How can an antibody grip exposed hydrophobic side chains while also accommodating the charges and backbone groups among them? That is the problem posed by this site on a T9SS C-terminal target domain-containing protein from Ignavibacteriota, where a loop carrying isoleucine, leucine and arginine adjoins strands bearing aromatic rings and lysines.

Target sequence: MEFELLQNYPNPFNPTTTIKFTIPNVGDEYIRPLQTRLIVYDILGREVATLVNTKLQSGNHEVKFDGRNLSSGVYFYKLDVDNIYSASKKMMLIK

Starting antibody Fv: VH: EVQLVQSGAEVKKPGSSVKVSCKASGGTSSDYIISWVRQAPGQGLEWMGVIVSDVDYTNYAQKFQGRVTITADESTSTAYMELSSLRSEDTAVYYCARKKFGQPPRVSWGQGTLVTVSS VL: NFMLTQPHSVSESPGKTVTISCTRSSGDIGSRGLQWYQQRPGSAPTTVIYEYDKRPSGVPDRFSGSIDSSSNSASLTISGLKTEDEADYYCQSLDYSRQTLVFGGGTKLTVL

Every structure and every effect on binding here is computed rather than measured. Numbering runs sequentially along each chain; antibody residues are marked VH or VL, and unmarked residues are the target's.

At the start, VH V52, V55 and Y57 gather around F76, and VH F101 lies against Y41, G45 and F76. VL L94 and L101 meet the target's loop at L44.

What happens with P to L at position 104 of VH?

Result: The candidate ranks better and is carried forward. This CDR-H3 proline has no consistent contact, whereas leucine rests against L44 and R46, probably burying more nonpolar surface.

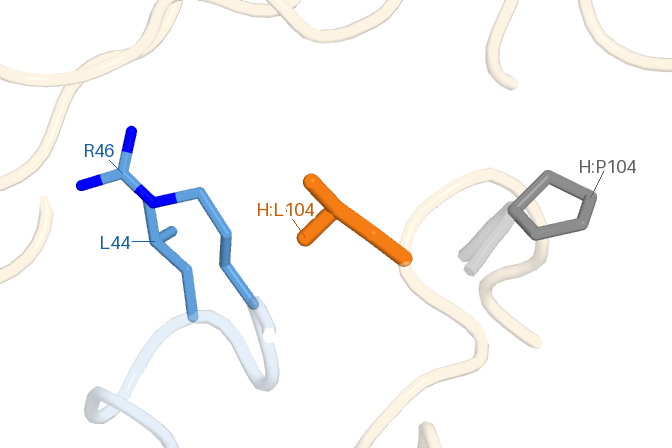
P to L at VH position 104 beside L44 and R46, with the old binder laid onto the new pose: old side chain gray, new orange, target residues blue. Each close-up shows one of several predicted models, with close polar atoms joined by dashes; some don't hold up in repeat predictions, and the text doesn't count them.

How does E to W at position 51 of VL fare?

Result: Predicted affinity is lower, so glutamate stays. In CDR-L2 it only grazes R46, while tryptophan presses against it. The added contact may not repay the loss of a negative charge near arginine.

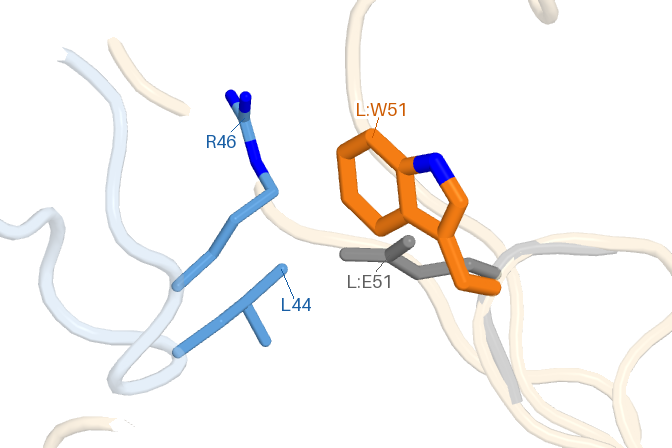
E to W at VL position 51, with L44 and R46.

What follows from Q to I at position 99 of VL?

Result: It ranks far worse than the best design so far. Isoleucine keeps this CDR-L3 position against G73 and V74 but cannot make glutamine's hydrogen bond to the V74 backbone, a likely cost. VL R32 also gains a backbone hydrogen bond with R46, though their positive charges now sit close together.

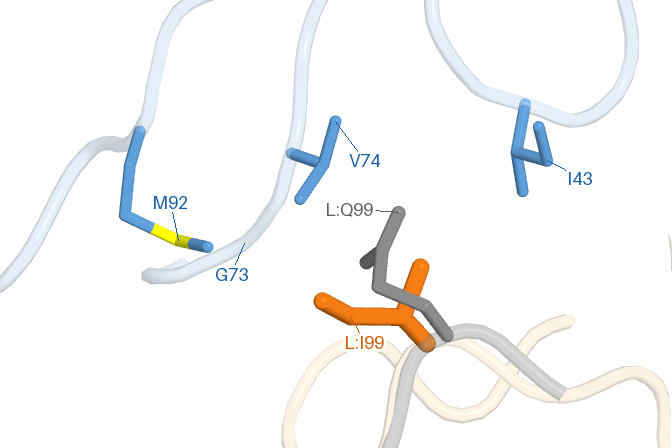
Q to I at VL position 99, with I43, G73 and V74.

What does F to W at position 101 of VH do?

Result: The candidate is a far poorer predicted binder. Tryptophan retains the CDR-H3 contacts with Y41, G45 and F76 and adds K78, so the contacts alone do not explain the drop.

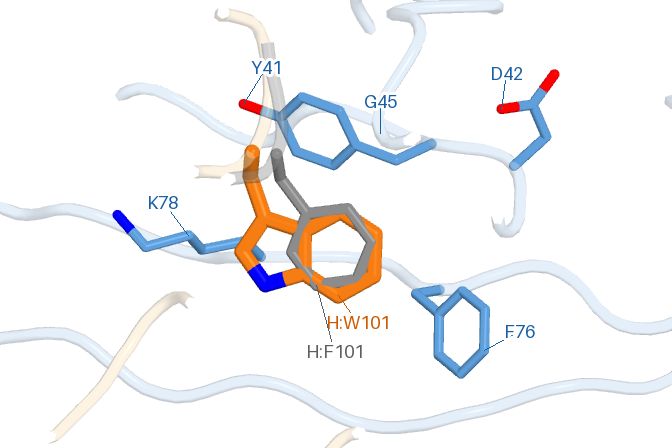
F to W at VH position 101, with Y41, G45, F76 and K78.

And V to Y at position 50 of VH?

Result: This is expected to hurt greatly. The CDR-H2 valine sits against I43; with tyrosine, the antibody cannot be placed reliably on the target. The ring may be too large for the space.

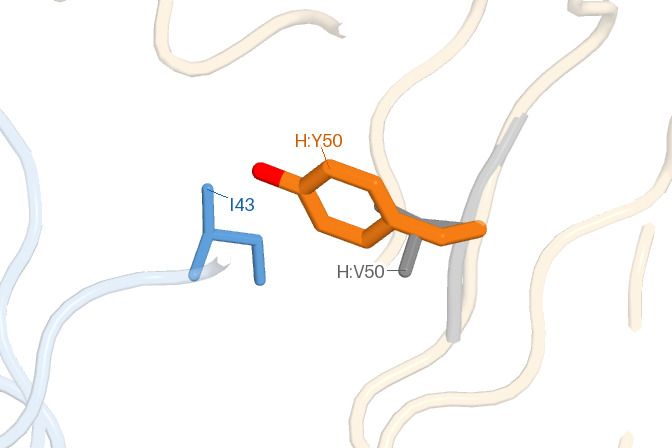
V to Y at VH position 50 beside I43, with the variant laid onto the earlier pose.

How does F to L at position 101 of VH compare?

Result: Predicted affinity is much lower. Leucine keeps Y41 but loses G45 and F76, while I43 trades its contact with VH V50 for one with VL Q99. Taken with the tryptophan result, this suggests a space suited to phenylalanine's size and flat shape.

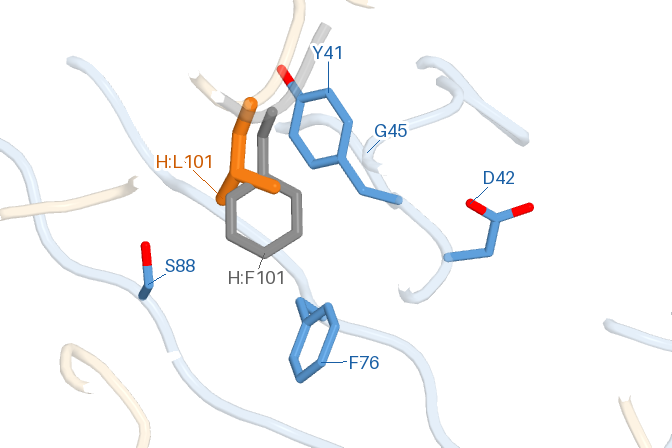
F to L at VH position 101, with Y41, G45 and F76.

What comes of R to S at position 32 of VL?

Result: This is a better predicted binder and becomes the best design so far. The CDR-L1 arginine hydrogen-bonds to S71, whereas serine just brushes L44 and R46. Removing a bulky positive group near R46 plausibly outweighs the lost bond.

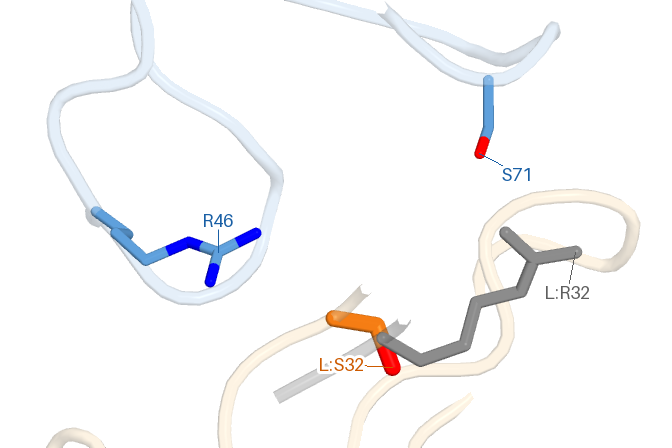
R to S at VL position 32, with R46 and S71.

What about G to N at position 33 of VL?

Result: It ranks far worse. Glycine scarcely reaches R46, while asparagine lies against both L44 and R46. Burying a polar amide beside leucine may be costly, or CDR-L1 may need glycine's backbone freedom.

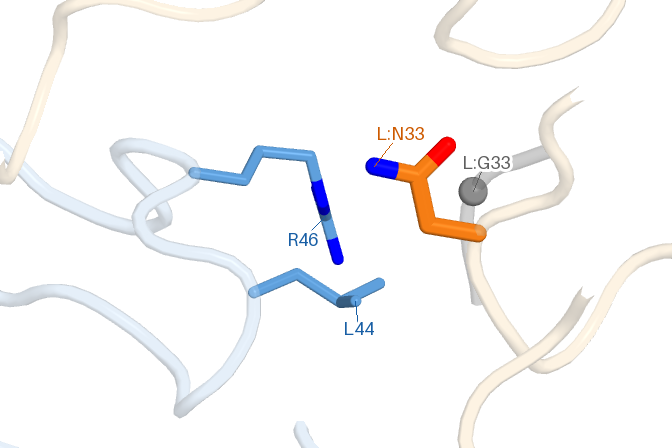
G to N at VL position 33, with L44 and R46.

How does V to L at position 50 of VH turn out?

Result: Predicted affinity is far lower. Leucine still meets I43, now joined by VL Q99, but VH V55 and D56 lose their backbone hydrogen bonds to K90. As with tyrosine, extra bulk may be the problem, here apparently shifting CDR-H2.

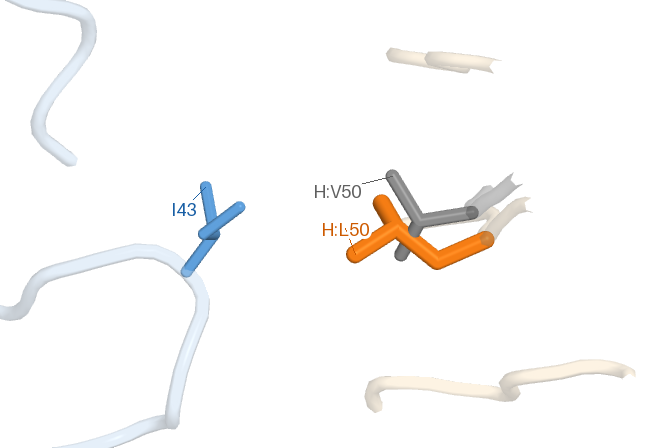
V to L at VH position 50, with I43.

What is the effect of K to V at position 99 of VH?

Result: The substitution is expected to help and is kept. The CDR-H3 lysine contacts L44 and hydrogen-bonds to its backbone; valine only skims it. The backbone bond from VH V55 to K90 and the contact of VH F101 with G45 also disappear. These losses do not explain the gain, which may come from removing a charge beside a hydrophobic side chain.

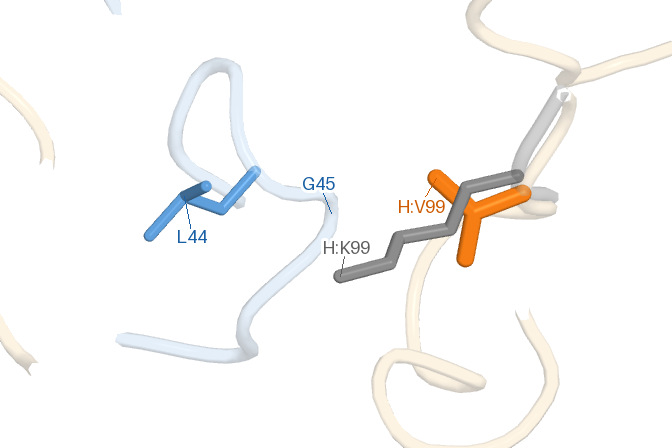
K to V at VH position 99, with L44 and G45.

What if VH takes both F to W at position 101 and R to P at position 106?

Result: The pair ranks worse. Tryptophan meets Y41 and F76 as phenylalanine does, and neither residue at VH position 106 holds a contact. However, VH G102 loses its backbone hydrogen bond to G45, VH L104 leaves L44, and VH D31 leaves K78. CDR-H3 may have shifted, but the two substitutions' effects cannot be separated here.

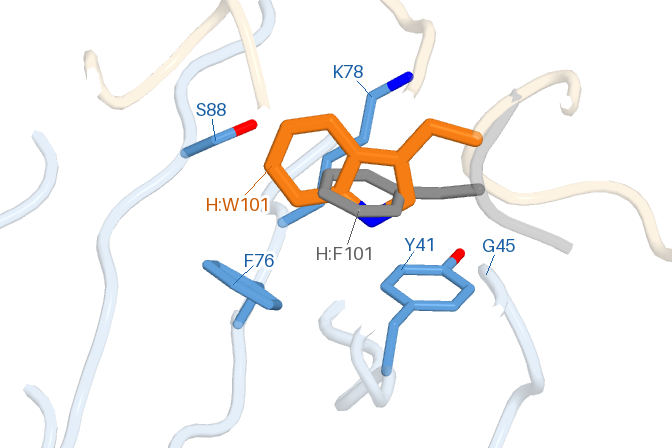
F to W at VH position 101, with Y41, G45, F76 and K78.

Where does S to N at position 30 of VH rank?

Result: It ranks about the same, and serine stays. Neither residue at this CDR-H1 position engages the target steadily, and a new hydrogen bond from VH D54 to S88 brings no evident advantage.

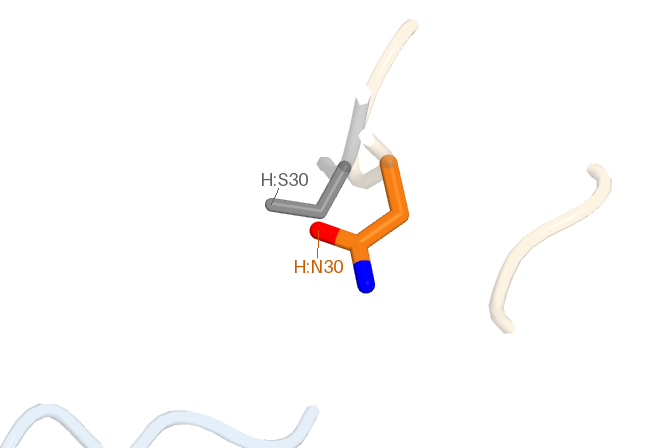
S to N at VH position 30, with no target residue near enough to draw.

What happens with L to F at position 94 of VL?

Result: The candidate is a poorer predicted binder. In CDR-L3, leucine spans D42, I43 and L44; phenylalanine drops D42. VL E51 also loses R46, although VH V55 regains its backbone bond to K90. The rigid ring may follow the target's loop less well.

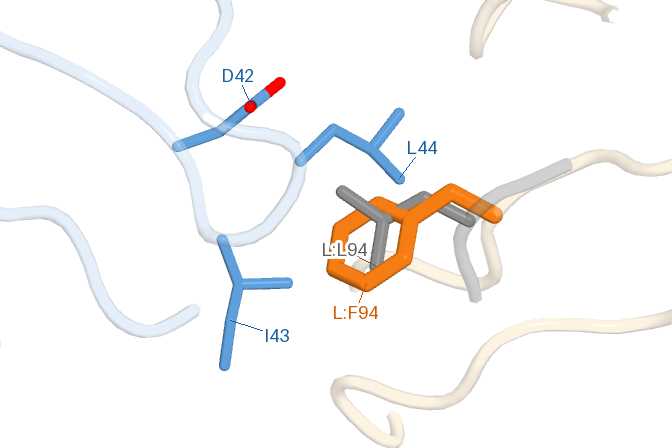
L to F at VL position 94, with D42, I43 and L44.

And Y to W at position 96 of VL?

Result: Predicted affinity is essentially unchanged, so tyrosine remains. Both rings lie against D42, S71 and Y75, but tryptophan lacks tyrosine's hydrogen bonds to D42 and R46. A new contact of VH I33 with I43 and the restored backbone bond from VH V55 to K90 may compensate.

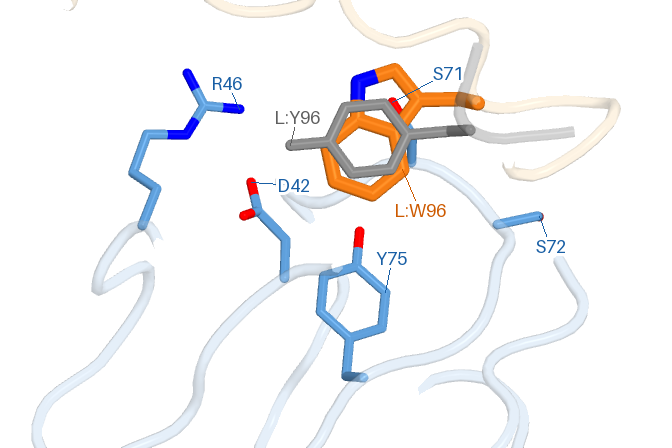
Y to W at VL position 96, with D42, R46, S71 and Y75.

How does Q to F at position 92 of VL fare?

Result: It ranks about level with the best design so far and is not adopted. Phenylalanine turns a glancing CDR-L3 contact with L44 into a fuller one, yet this extra hydrophobic contact brings no clear predicted benefit.

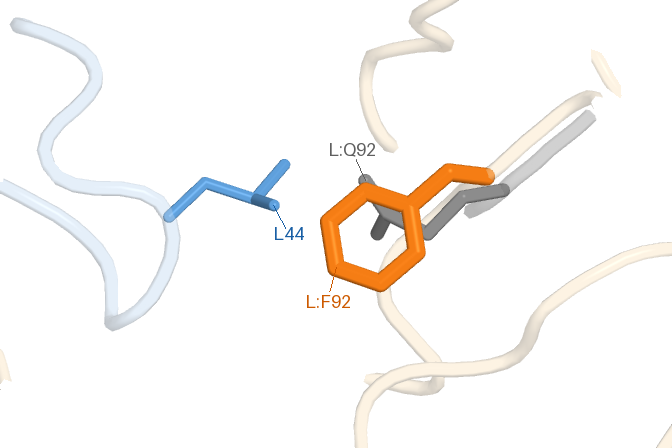
Q to F at VL position 92, with L44.

What do S to P at position 53 and P to D at position 105, both in VH, do together?

Result: Predicted affinity is higher, and both are kept. Neither position has a lasting target contact before or after. Nearby, VH D54 gains a hydrogen bond to S88, VH V55 recovers its backbone bond to K90, and VH L104 reaches G45. Proline may steady CDR-H2 and aspartate may relax CDR-H3, but neither can be credited alone.

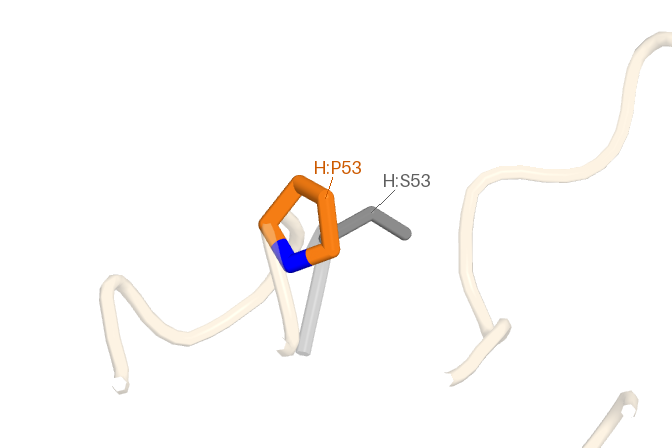
S to P at VH position 53, with no target residue near enough to draw.

What follows from V to I at position 55 of VH?

Result: The ranking hardly moves, and valine stays. Both side chains cover F76, S88, K89 and K90. With isoleucine, K90 loses its backbone hydrogen bonds with VH positions 55 and 56 and its contact with VH Y57. Losing those bonds is therefore unlikely to be the whole explanation for leucine's outcome at VH position 50.

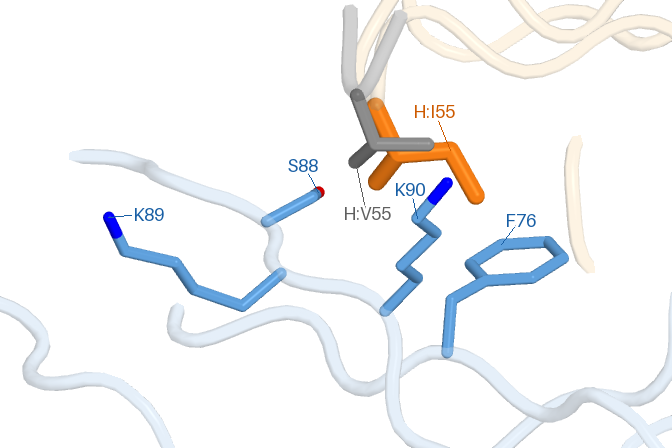
V to I at VH position 55, with F76, S88, K89 and K90.

What does D to N at position 31 of VH change?

Result: It is expected to make little difference and is not kept. The CDR-H1 aspartate forms a salt bridge with K78. Asparagine still touches K78 but hydrogen-bonds to S86 and S88 instead, while VH D54 loses its bond to S88, apparently an even exchange.

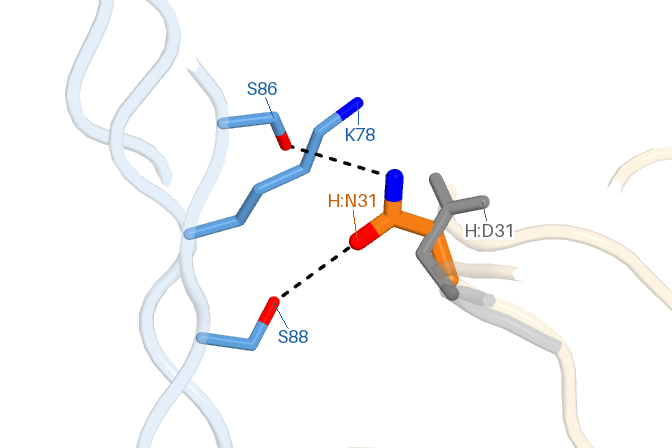
D to N at VH position 31, with K78, S86 and S88.

The best design overall carries VH P53, V99, L104 and D105, together with VL S32. It ranks far better than the start, and its interface is predicted with confidence.

Final sequence: VH: EVQLVQSGAEVKKPGSSVKVSCKASGGTSSDYIISWVRQAPGQGLEWMGVIVPDVDYTNYAQKFQGRVTITADESTSTAYMELSSLRSEDTAVYYCARVKFGQLDRVSWGQGTLVTVSS VL: NFMLTQPHSVSESPGKTVTISCTRSSGDIGSSGLQWYQQRPGSAPTTVIYEYDKRPSGVPDRFSGSIDSSSNSASLTISGLKTEDEADYYCQSLDYSRQTLVFGGGTKLTVL

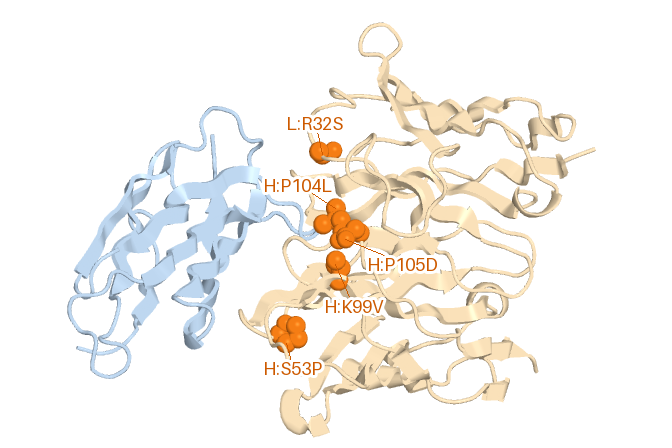
The whole final complex, with the target pale blue, the binder pale orange and side chains that differ from the start as orange spheres.

The predictions favor closely fitted hydrophobic side chains around I43 and L44: valine at VH position 50 and leucines at VH position 104 and VL position 94, alongside VL L101. Over Y41 and F76 they prefer phenylalanine at VH position 101, while VH V52, V55 and Y57 cover the strands. Polar contacts frame this core, with VH G102 bonding to the G45 backbone, VL Y96 to D42 and R46, and VH D31 pairing with K78. Glutamate is preferred to tryptophan at VL position 51, and glutamine to isoleucine at VL position 99, although the latter position's hydrogen bond is absent from the final model.

The predictions also favor small, uncharged residues over positive ones at VL position 32 and VH position 99, and VH P53 and D105 as a pair. They argue against extra bulk at VH positions 50 and 101 and VL positions 33 and 94, even where a larger side chain touches more of the target.